Client: The target is the GrpB protein from Paenibacillaceae: MTAKPIVDILVGVENARHTDEILLKLAAMGYENLGESGITGRIYLRKRGKLAYNVHIVSYRGDIWNHNIMIRDYLRAHAVEAERYSEIKQRIVSQGARTLLRYSDEKNAFIEQLLARSKEWKYGRTS
My starting design is a 65-residue minibinder: QEEEEEEEEEEEEVSISPDGKYRIVRTRSRVPLESGKTLDIEKDEYYDENGNLISIFMFAILRPN

Predicted starting complex, target first:
């Protein structure tokens, strides 16, 4: 078994009009457009092949963008958590659609904890 | 063997986790699109202590022309 990393791509756009161009290019590259998939204002696309790619298109400097930047900075400083996150994502991808809903809850819980730790790490120092 | 030069400019920043077990490589690049817009990309690649690539995170900003 060859463990391959999951490629997570967050695209920030300032103008919703520009989103159509990105979506067309991603479709031409073989990405499956899954729409908002329960998160308003976020477009999710995926491509499964030799590697697993996840693309999220969001408003630049909106809440989702800002939360993910905080998590990115936190993970860079706490790389063991980046490895744990990668393991969770790989489990979801390896299970396919058969068990997607059950593993989605585990991922969401981890992401919520990760965001909380990221905020505590970033802002807790200043008080 | 041969690398494809799709990016116009690439800068690399390397850091080591405090416990010494992880190497994190951040690459910054710009990718022009046919429309004249540009994607400004920051890519973080995480390597474990054995040199295995374990995670890739990419953040991109779509810049107007």
């Amino acid at each position: 078994m060859t463990a391959k990393p999951i490629v997570d791509i967050l695209v920030g756009v300032e103008n919703a009009r520009h989103t159509d161009e990105i979506l067309l290019k991603l479709a031409a590259m073989g990405y499956e457009n899954l729409g908002e998939s329960g998160i308003t204002g976020r477009i999710y696309l995926r491509k499964r092949g030799k590697l697993a790619y996840n693309v999220h298109i969001v408003s630049y400097r909106g809440d989702i963008w800002n939360h993910n930047i905080m998590i990115r900075d936190y993970l860079r400083a706490h790389a063991v958590e980046a490895e744990r996150y990668s393991e969770i994502k790989q489990r979801i991808v390896s299970q396919g659609a058969r068990t997607l809903l059950r593993y989605s809850d585990e991922k969401n819980a981890f992401i919520e904890q990760l965001l909380a730790r990221s905020k505590e790490w970033k802002y807790g120092r200043t008080s | 063997q041969e690398e494809e030069e799709e990016e116009e400019e690439e800068e690399e920043e390397v850091s080591i986790s405090p416990d010494g077990k992880y190497r994190i490589v951040r690459t910054r690049s710009r990718v022009p699109l046919e429309s004249g817009k540009t994607l400004d990309i920051e890519k973080d690649e995480y390597y474990d202590e054995n040199g295995n690539l374990i995670s890739i995170f990419m953040f991109a900003i779509l810049r107007p022309n």
Where does it sit?

Consultant: Binder residues 56 to 62 pair with the target strand running from I6 to V13. The binder's sheet also covers target helices bearing H18, E21, I22 and K25, and W65 through E83. All structures and binding effects here are computed, not measured.

Client: What about binder edits E42->K and I61->K? E42 forms a salt bridge with target R72, and I61 rests on target Y60 and W65.

Consultant: The mutant ranks far worse and cannot be placed reliably on the target. Plausibly one lysine repels R72 and the other suits an aromatic patch poorly, but their effects can't be separated.

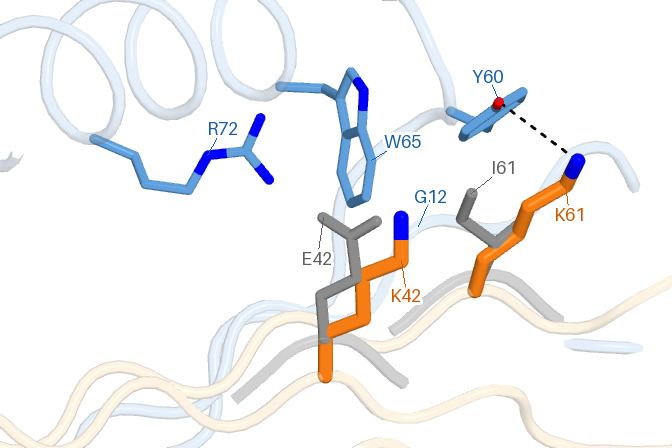
I61->K and E42->K near target Y60, W65 and R72, with old side chains gray, new ones orange and target residues blue. Throughout, dashed lines are the polar contacts of just the one model drawn; the text goes by what most predictions agree on, which may be fewer bonds.

Client: And I54->H with I56->K? In the pairing strand, I54 meets target E83 and S86, while I56 touches P5 and V7 and hydrogen-bonds to D8's backbone.

Consultant: The ranking is about unchanged. H54 only grazes the target, while K56 keeps V7 and pairs with the backbones of I6 and D8. This end seems tolerant, perhaps because backbone pairing does the work.

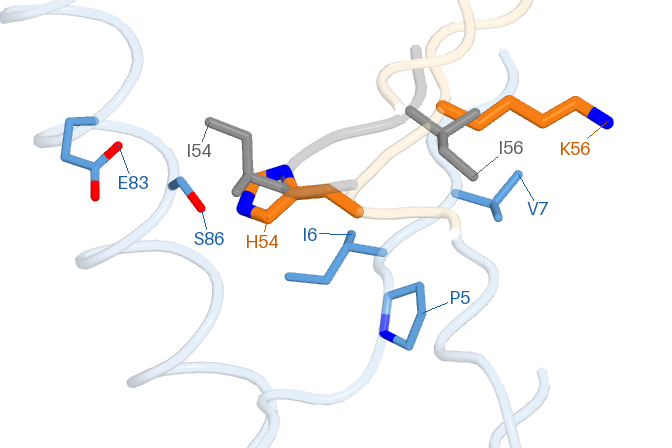
I56->K and I54->H with target P5, I6, V7, E83 and S86.

Client: Next, A60->L and I61->M. A60 pairs with target L10 and G12 and touches V11, while I61 covers Y60 and W65.

Consultant: That is computed to be strongly unfavorable. L60 keeps the pairing and adds target I9, but M61 loses W65. Leucine may crowd the strand, or flexible methionine may fit the aromatic patch less well than branched isoleucine.

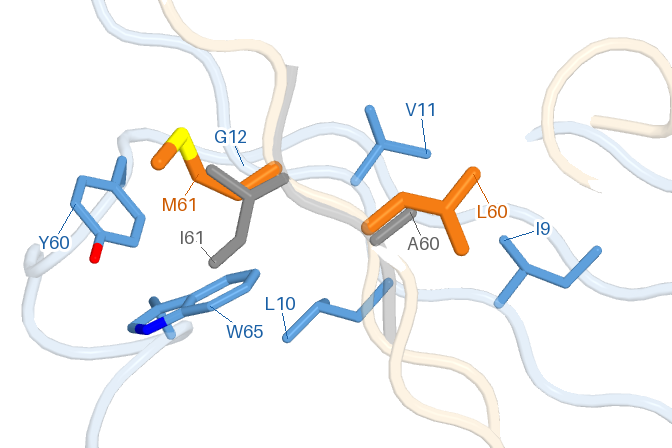
A60->L and I61->M with target I9, V11, Y60 and W65.

Client: How about Y22->K and M58->L? Loop residue Y22 lies over target A79, V80 and E83, hydrogen-bonding to E83. M58 pairs with D8 and L10 and touches I9.

Consultant: It ranks much worse. K22 forms a salt bridge to E83 but leaves V80, and L58 keeps methionine's contacts. Binder Y46 also loses target A79 and its hydrogen bond to R76, so tyrosine 22 may help seat that region.

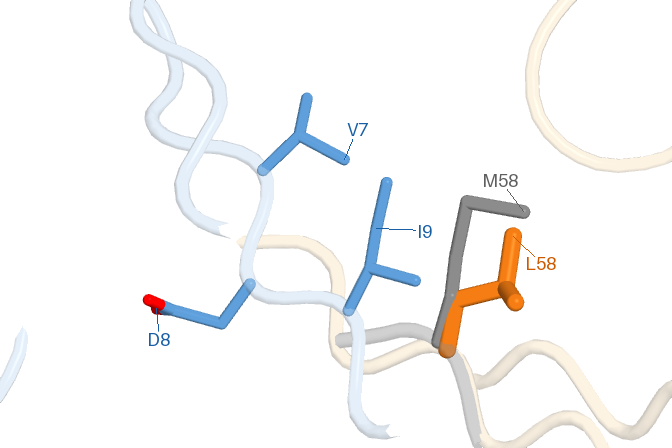
M58->L beside target V7, D8 and I9.

Client: S15->L and S35->L? These serines hydrogen-bond to target R76 and E21, respectively.

Consultant: The mutant comes out level with the parent. Neither leucine holds a contact, while binder L62 and R63 pick up target E14. The serine bonds look dispensable, or else the gains offset them.

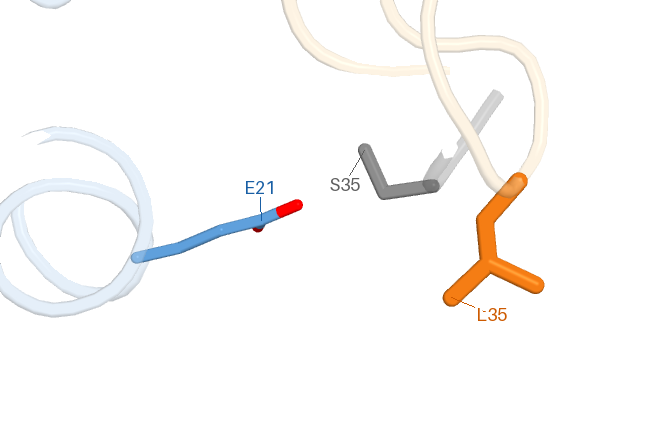
S35->L near target E21.

Client: What of L39->V and F59->Y? L39 brushes target V11, and F59 nestles among L10, W65, N68, I69 and R72.

Consultant: Together they rank worse. V39 loses touch, and Y59 gives up W65 and N68. That largely nonpolar pocket probably has little use for a hydroxyl.

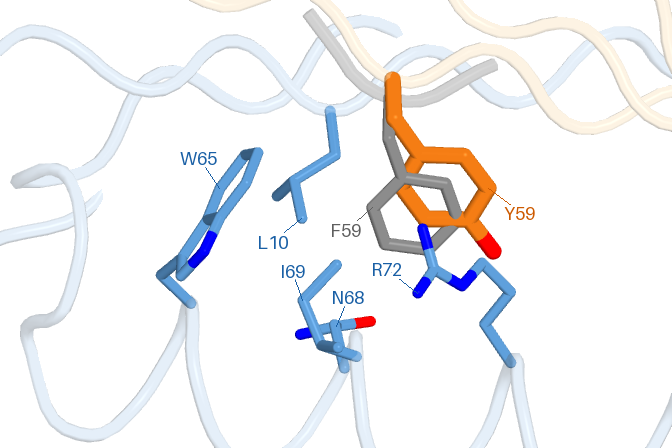
F59->Y among target L10, W65, N68, I69 and R72.

Client: Suppose F59->M in that pocket, with D44->Q, where D44 forms a salt bridge to target R76?

Consultant: The predicted penalty is large. M59 loses L10 and N68, while Q44 lies against R72 and R76 with no charge to pair. Both replacements for F59 reach less of the pocket, suggesting phenylalanine fits best, though each has a companion edit.

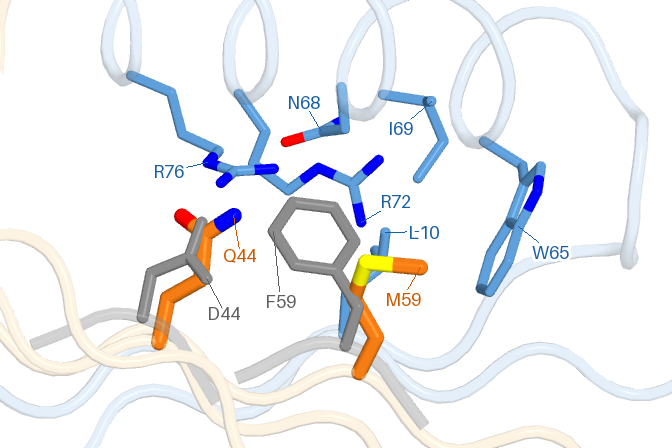
F59->M and D44->Q with target L10, W65, N68, I69, R72 and R76.

Client: And E13->D with L62->M? E13 pairs its charge with target R76. L62 bonds to G12's backbone and touches V13, H18 and I22.

Consultant: This one ranks below the parent. The shorter D13 no longer reaches R76, and M62 keeps the backbone bond but loses V13. Leucine's branching may fill that corner better.

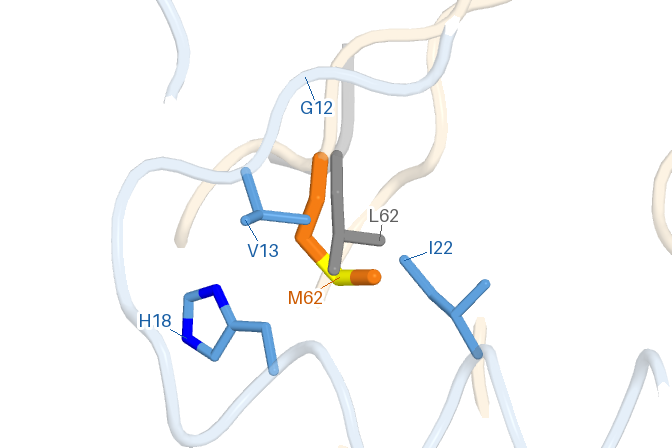
L62->M with target G12, V13, H18 and I22.

Client: What if it's E13->I, again at the R76 partner, plus P64->I, where the loop proline skims target H18?

Consultant: The pair is computed to be unfavorable. I13 makes no lasting contact, and I64 settles on H18 while binder L62 loses it. The new side chain may simply displace a useful one.

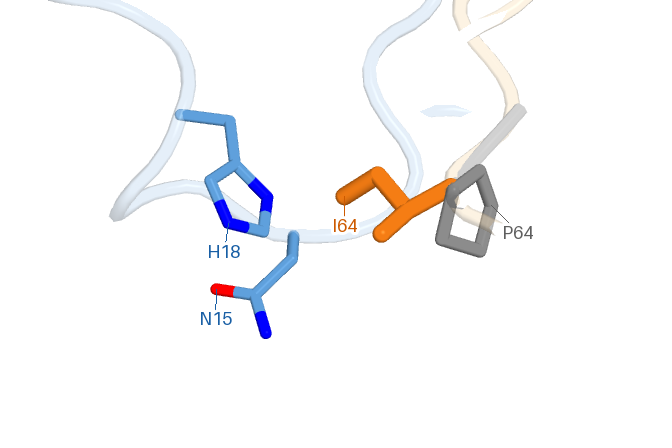
P64->I near target N15 and H18.

Client: Now I56->V and F57->Q. I56 touches target P5, V7 and D8, and F57 leans on L75 and Y85.

Consultant: This mutant ranks better and becomes the parent. V56 keeps V7, and Q57 lightly touches D8, R72, L75 and A82. The contacts don't explain the gain, although glutamine may suit those partly charged surroundings. Binder E13 loses its bridge to R76, so that bridge appears inessential.

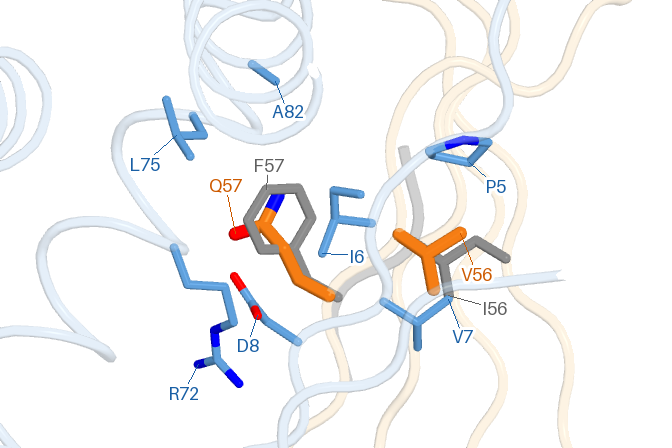
I56->V and F57->Q with target V7, D8, R72, L75 and A82.

Client: On that parent, E3->S and L39->A? E3 has no stable contact, and L39 just reaches target V11 and I22.

Consultant: The ranking drops sharply. Neither new residue holds the target, and binder L33 and E34 lose target E21. Both mutants that shorten L39 rank worse, so it may support the binder's sheet more than its light contacts suggest.

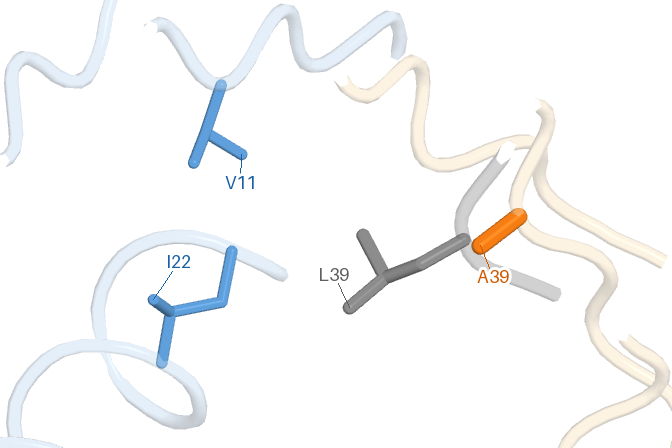
L39->A near target V11 and I22.

Client: Y22->W and N52->Q? Y22 spans target A79, V80 and E83, and loop residue N52 grazes T2.

Consultant: They are computed to be unfavorable. W22 keeps only E83, without the hydrogen bond, and Q52 drifts free. As with lysine at 22, binder Y46 loses A79, which suggests tyrosine's particular shape matters.

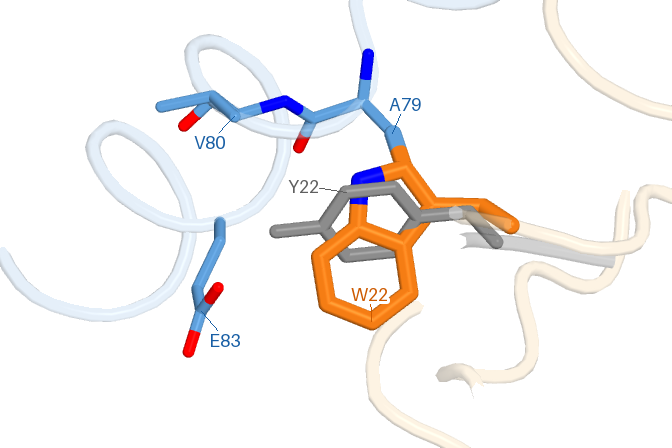
Y22->W beside target A79, V80 and E83.

Client: What about E34->D and D44->T? E34 has a backbone hydrogen bond to target E21, and D44 has its salt bridge to R76.

Consultant: The mutant ranks worse, and the binder shifts on the target. D34 loses contact, T44 hardly meets R76, and binder I24 also leaves R76. Both neutral replacements at 44 appear in poorer mutants, consistent with that charge anchoring the sheet.

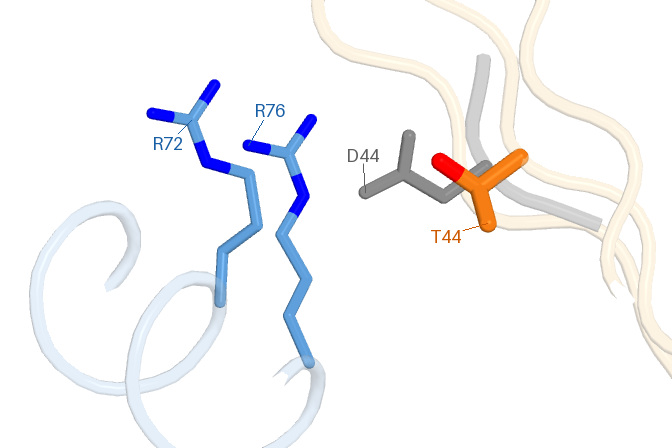
D44->T near target R72 and R76.

Client: And Q1->L with E3->I? Neither original residue holds on to the target.

Consultant: There is little predicted difference, so the parent stays. L1 remains free and I3 reaches target M29, a contact probably too peripheral to matter.

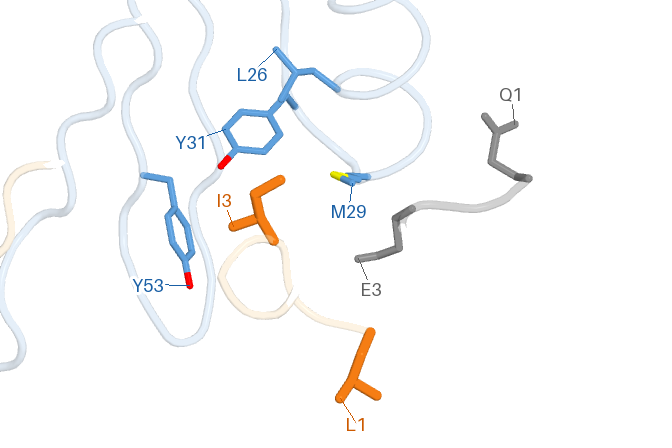
E3->I and Q1->L near target L26, M29, Y31 and Y53, with the old binder laid onto the new pose.

Client: E34->P and K37->F? E34 has that backbone bond to target E21, and K37 rests against H18.

Consultant: That combination ranks far worse. F37 still meets H18, but P34 has no contact, and binder L33 and S35 lose E21. Proline lacks a backbone NH and may distort the end of this strand.

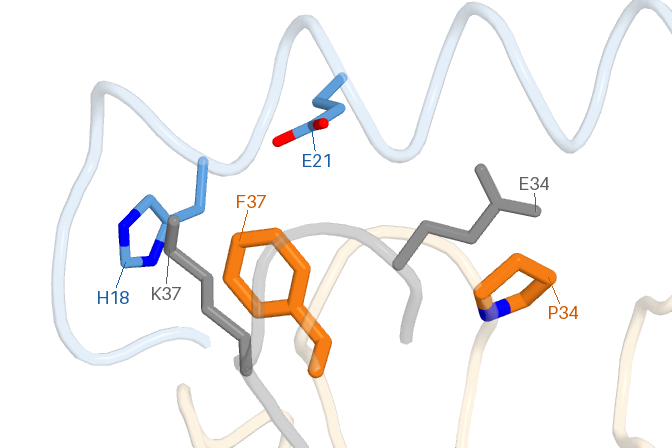
K37->F and E34->P with target H18 and E21.

Client: How do L33->F and Y46->W fare? L33 lies on target E21 and K25. Y46 covers L75, R76, A79 and A82 and hydrogen-bonds to R76's backbone.

Consultant: They are computed to be favorable, and both carry forward. F33 adds I22. W46 keeps L75, R76 and A82 but gives up A79 and the hydrogen bond, while binder R26 gains a salt bridge to target D73. Larger rings probably cover these helices better, though neither edit is isolated.

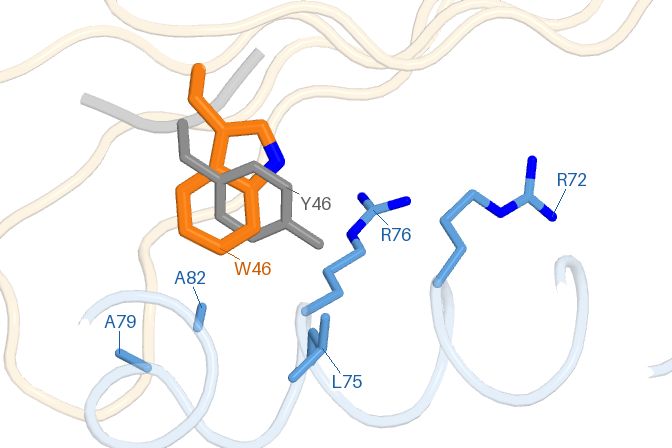
Y46->W against target R72, L75, R76, A79 and A82.

Client: Then K37->T and M58->F? K37 now touches target H18 and bridges to E21. M58 pairs with D8 and L10 and lies against I9.

Consultant: This ranks worse than the new parent. T37 keeps H18 without the salt bridge. F58 adds V7, but binder F59 loses target W65. The lost charge could be responsible, or a disturbed fit along the strand.

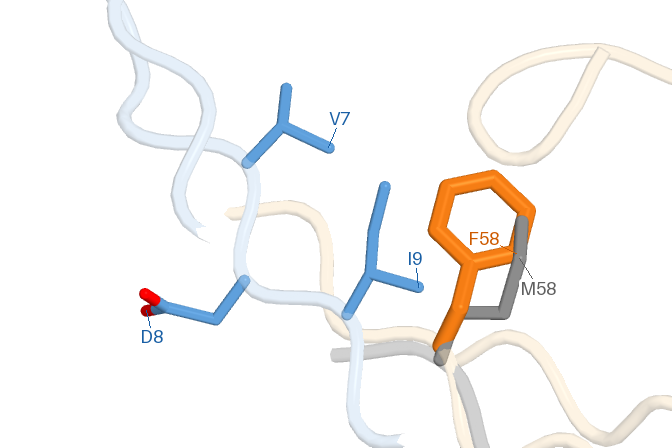
M58->F beside target V7, D8 and I9.

Client: And A60->L with P64->R? A60 pairs with target L10 and G12, and P64 skims E14 and H18.

Consultant: The prediction is unfavorable. L60 touches I9 and V11, and R64 hydrogen-bonds to H18, yet binder L62 loses V13. Both mutants containing L60 rank worse despite its extra contact, hinting that space there is tight.

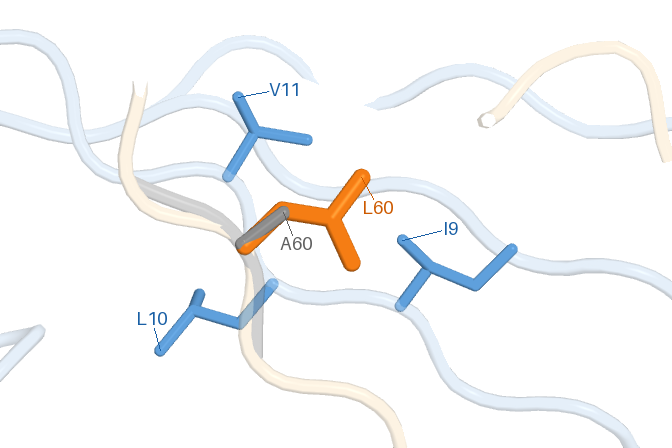
A60->L beside target I9, L10 and V11.

Client: Which design comes out best overall?

Consultant: The one carrying L33->F, Y46->W, I56->V and F57->Q. It ranks better than the start and has a confidently predicted interface: QEEEEEEEEEEEEVSISPDGKYRIVRTRSRVPFESGKTLDIEKDEWYDENGNLISVQMFAILRPN

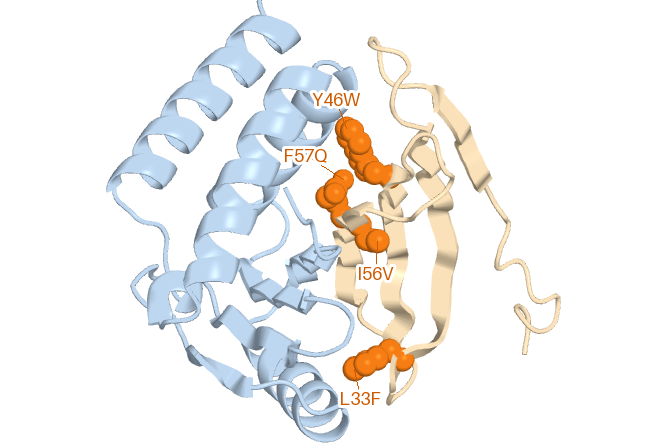
The final complex, with the target pale blue, the binder pale orange and side chains that differ from the start as orange spheres.

Client: So what does this target want from a binder?

Consultant: The predictions favor a strand paired with the target backbone from I6 to G12. Along it, they favor binder M58, F59 in the pocket between target L10, W65 and I69, a small A60, and branched I61 and L62. Valine at 56 with glutamine at 57 also suits it.

Over the helices, they favor aromatic binder residues Y22, F33 and W46. They also favor charge partners: binder E42 for target R72, D44 for R76, and K37 for E21.

They disfavor losing those charges, shortening L39, enlarging A60, replacing F59 or P64, and putting proline at 34. Since the edits come in pairs, each single-position preference is an inference.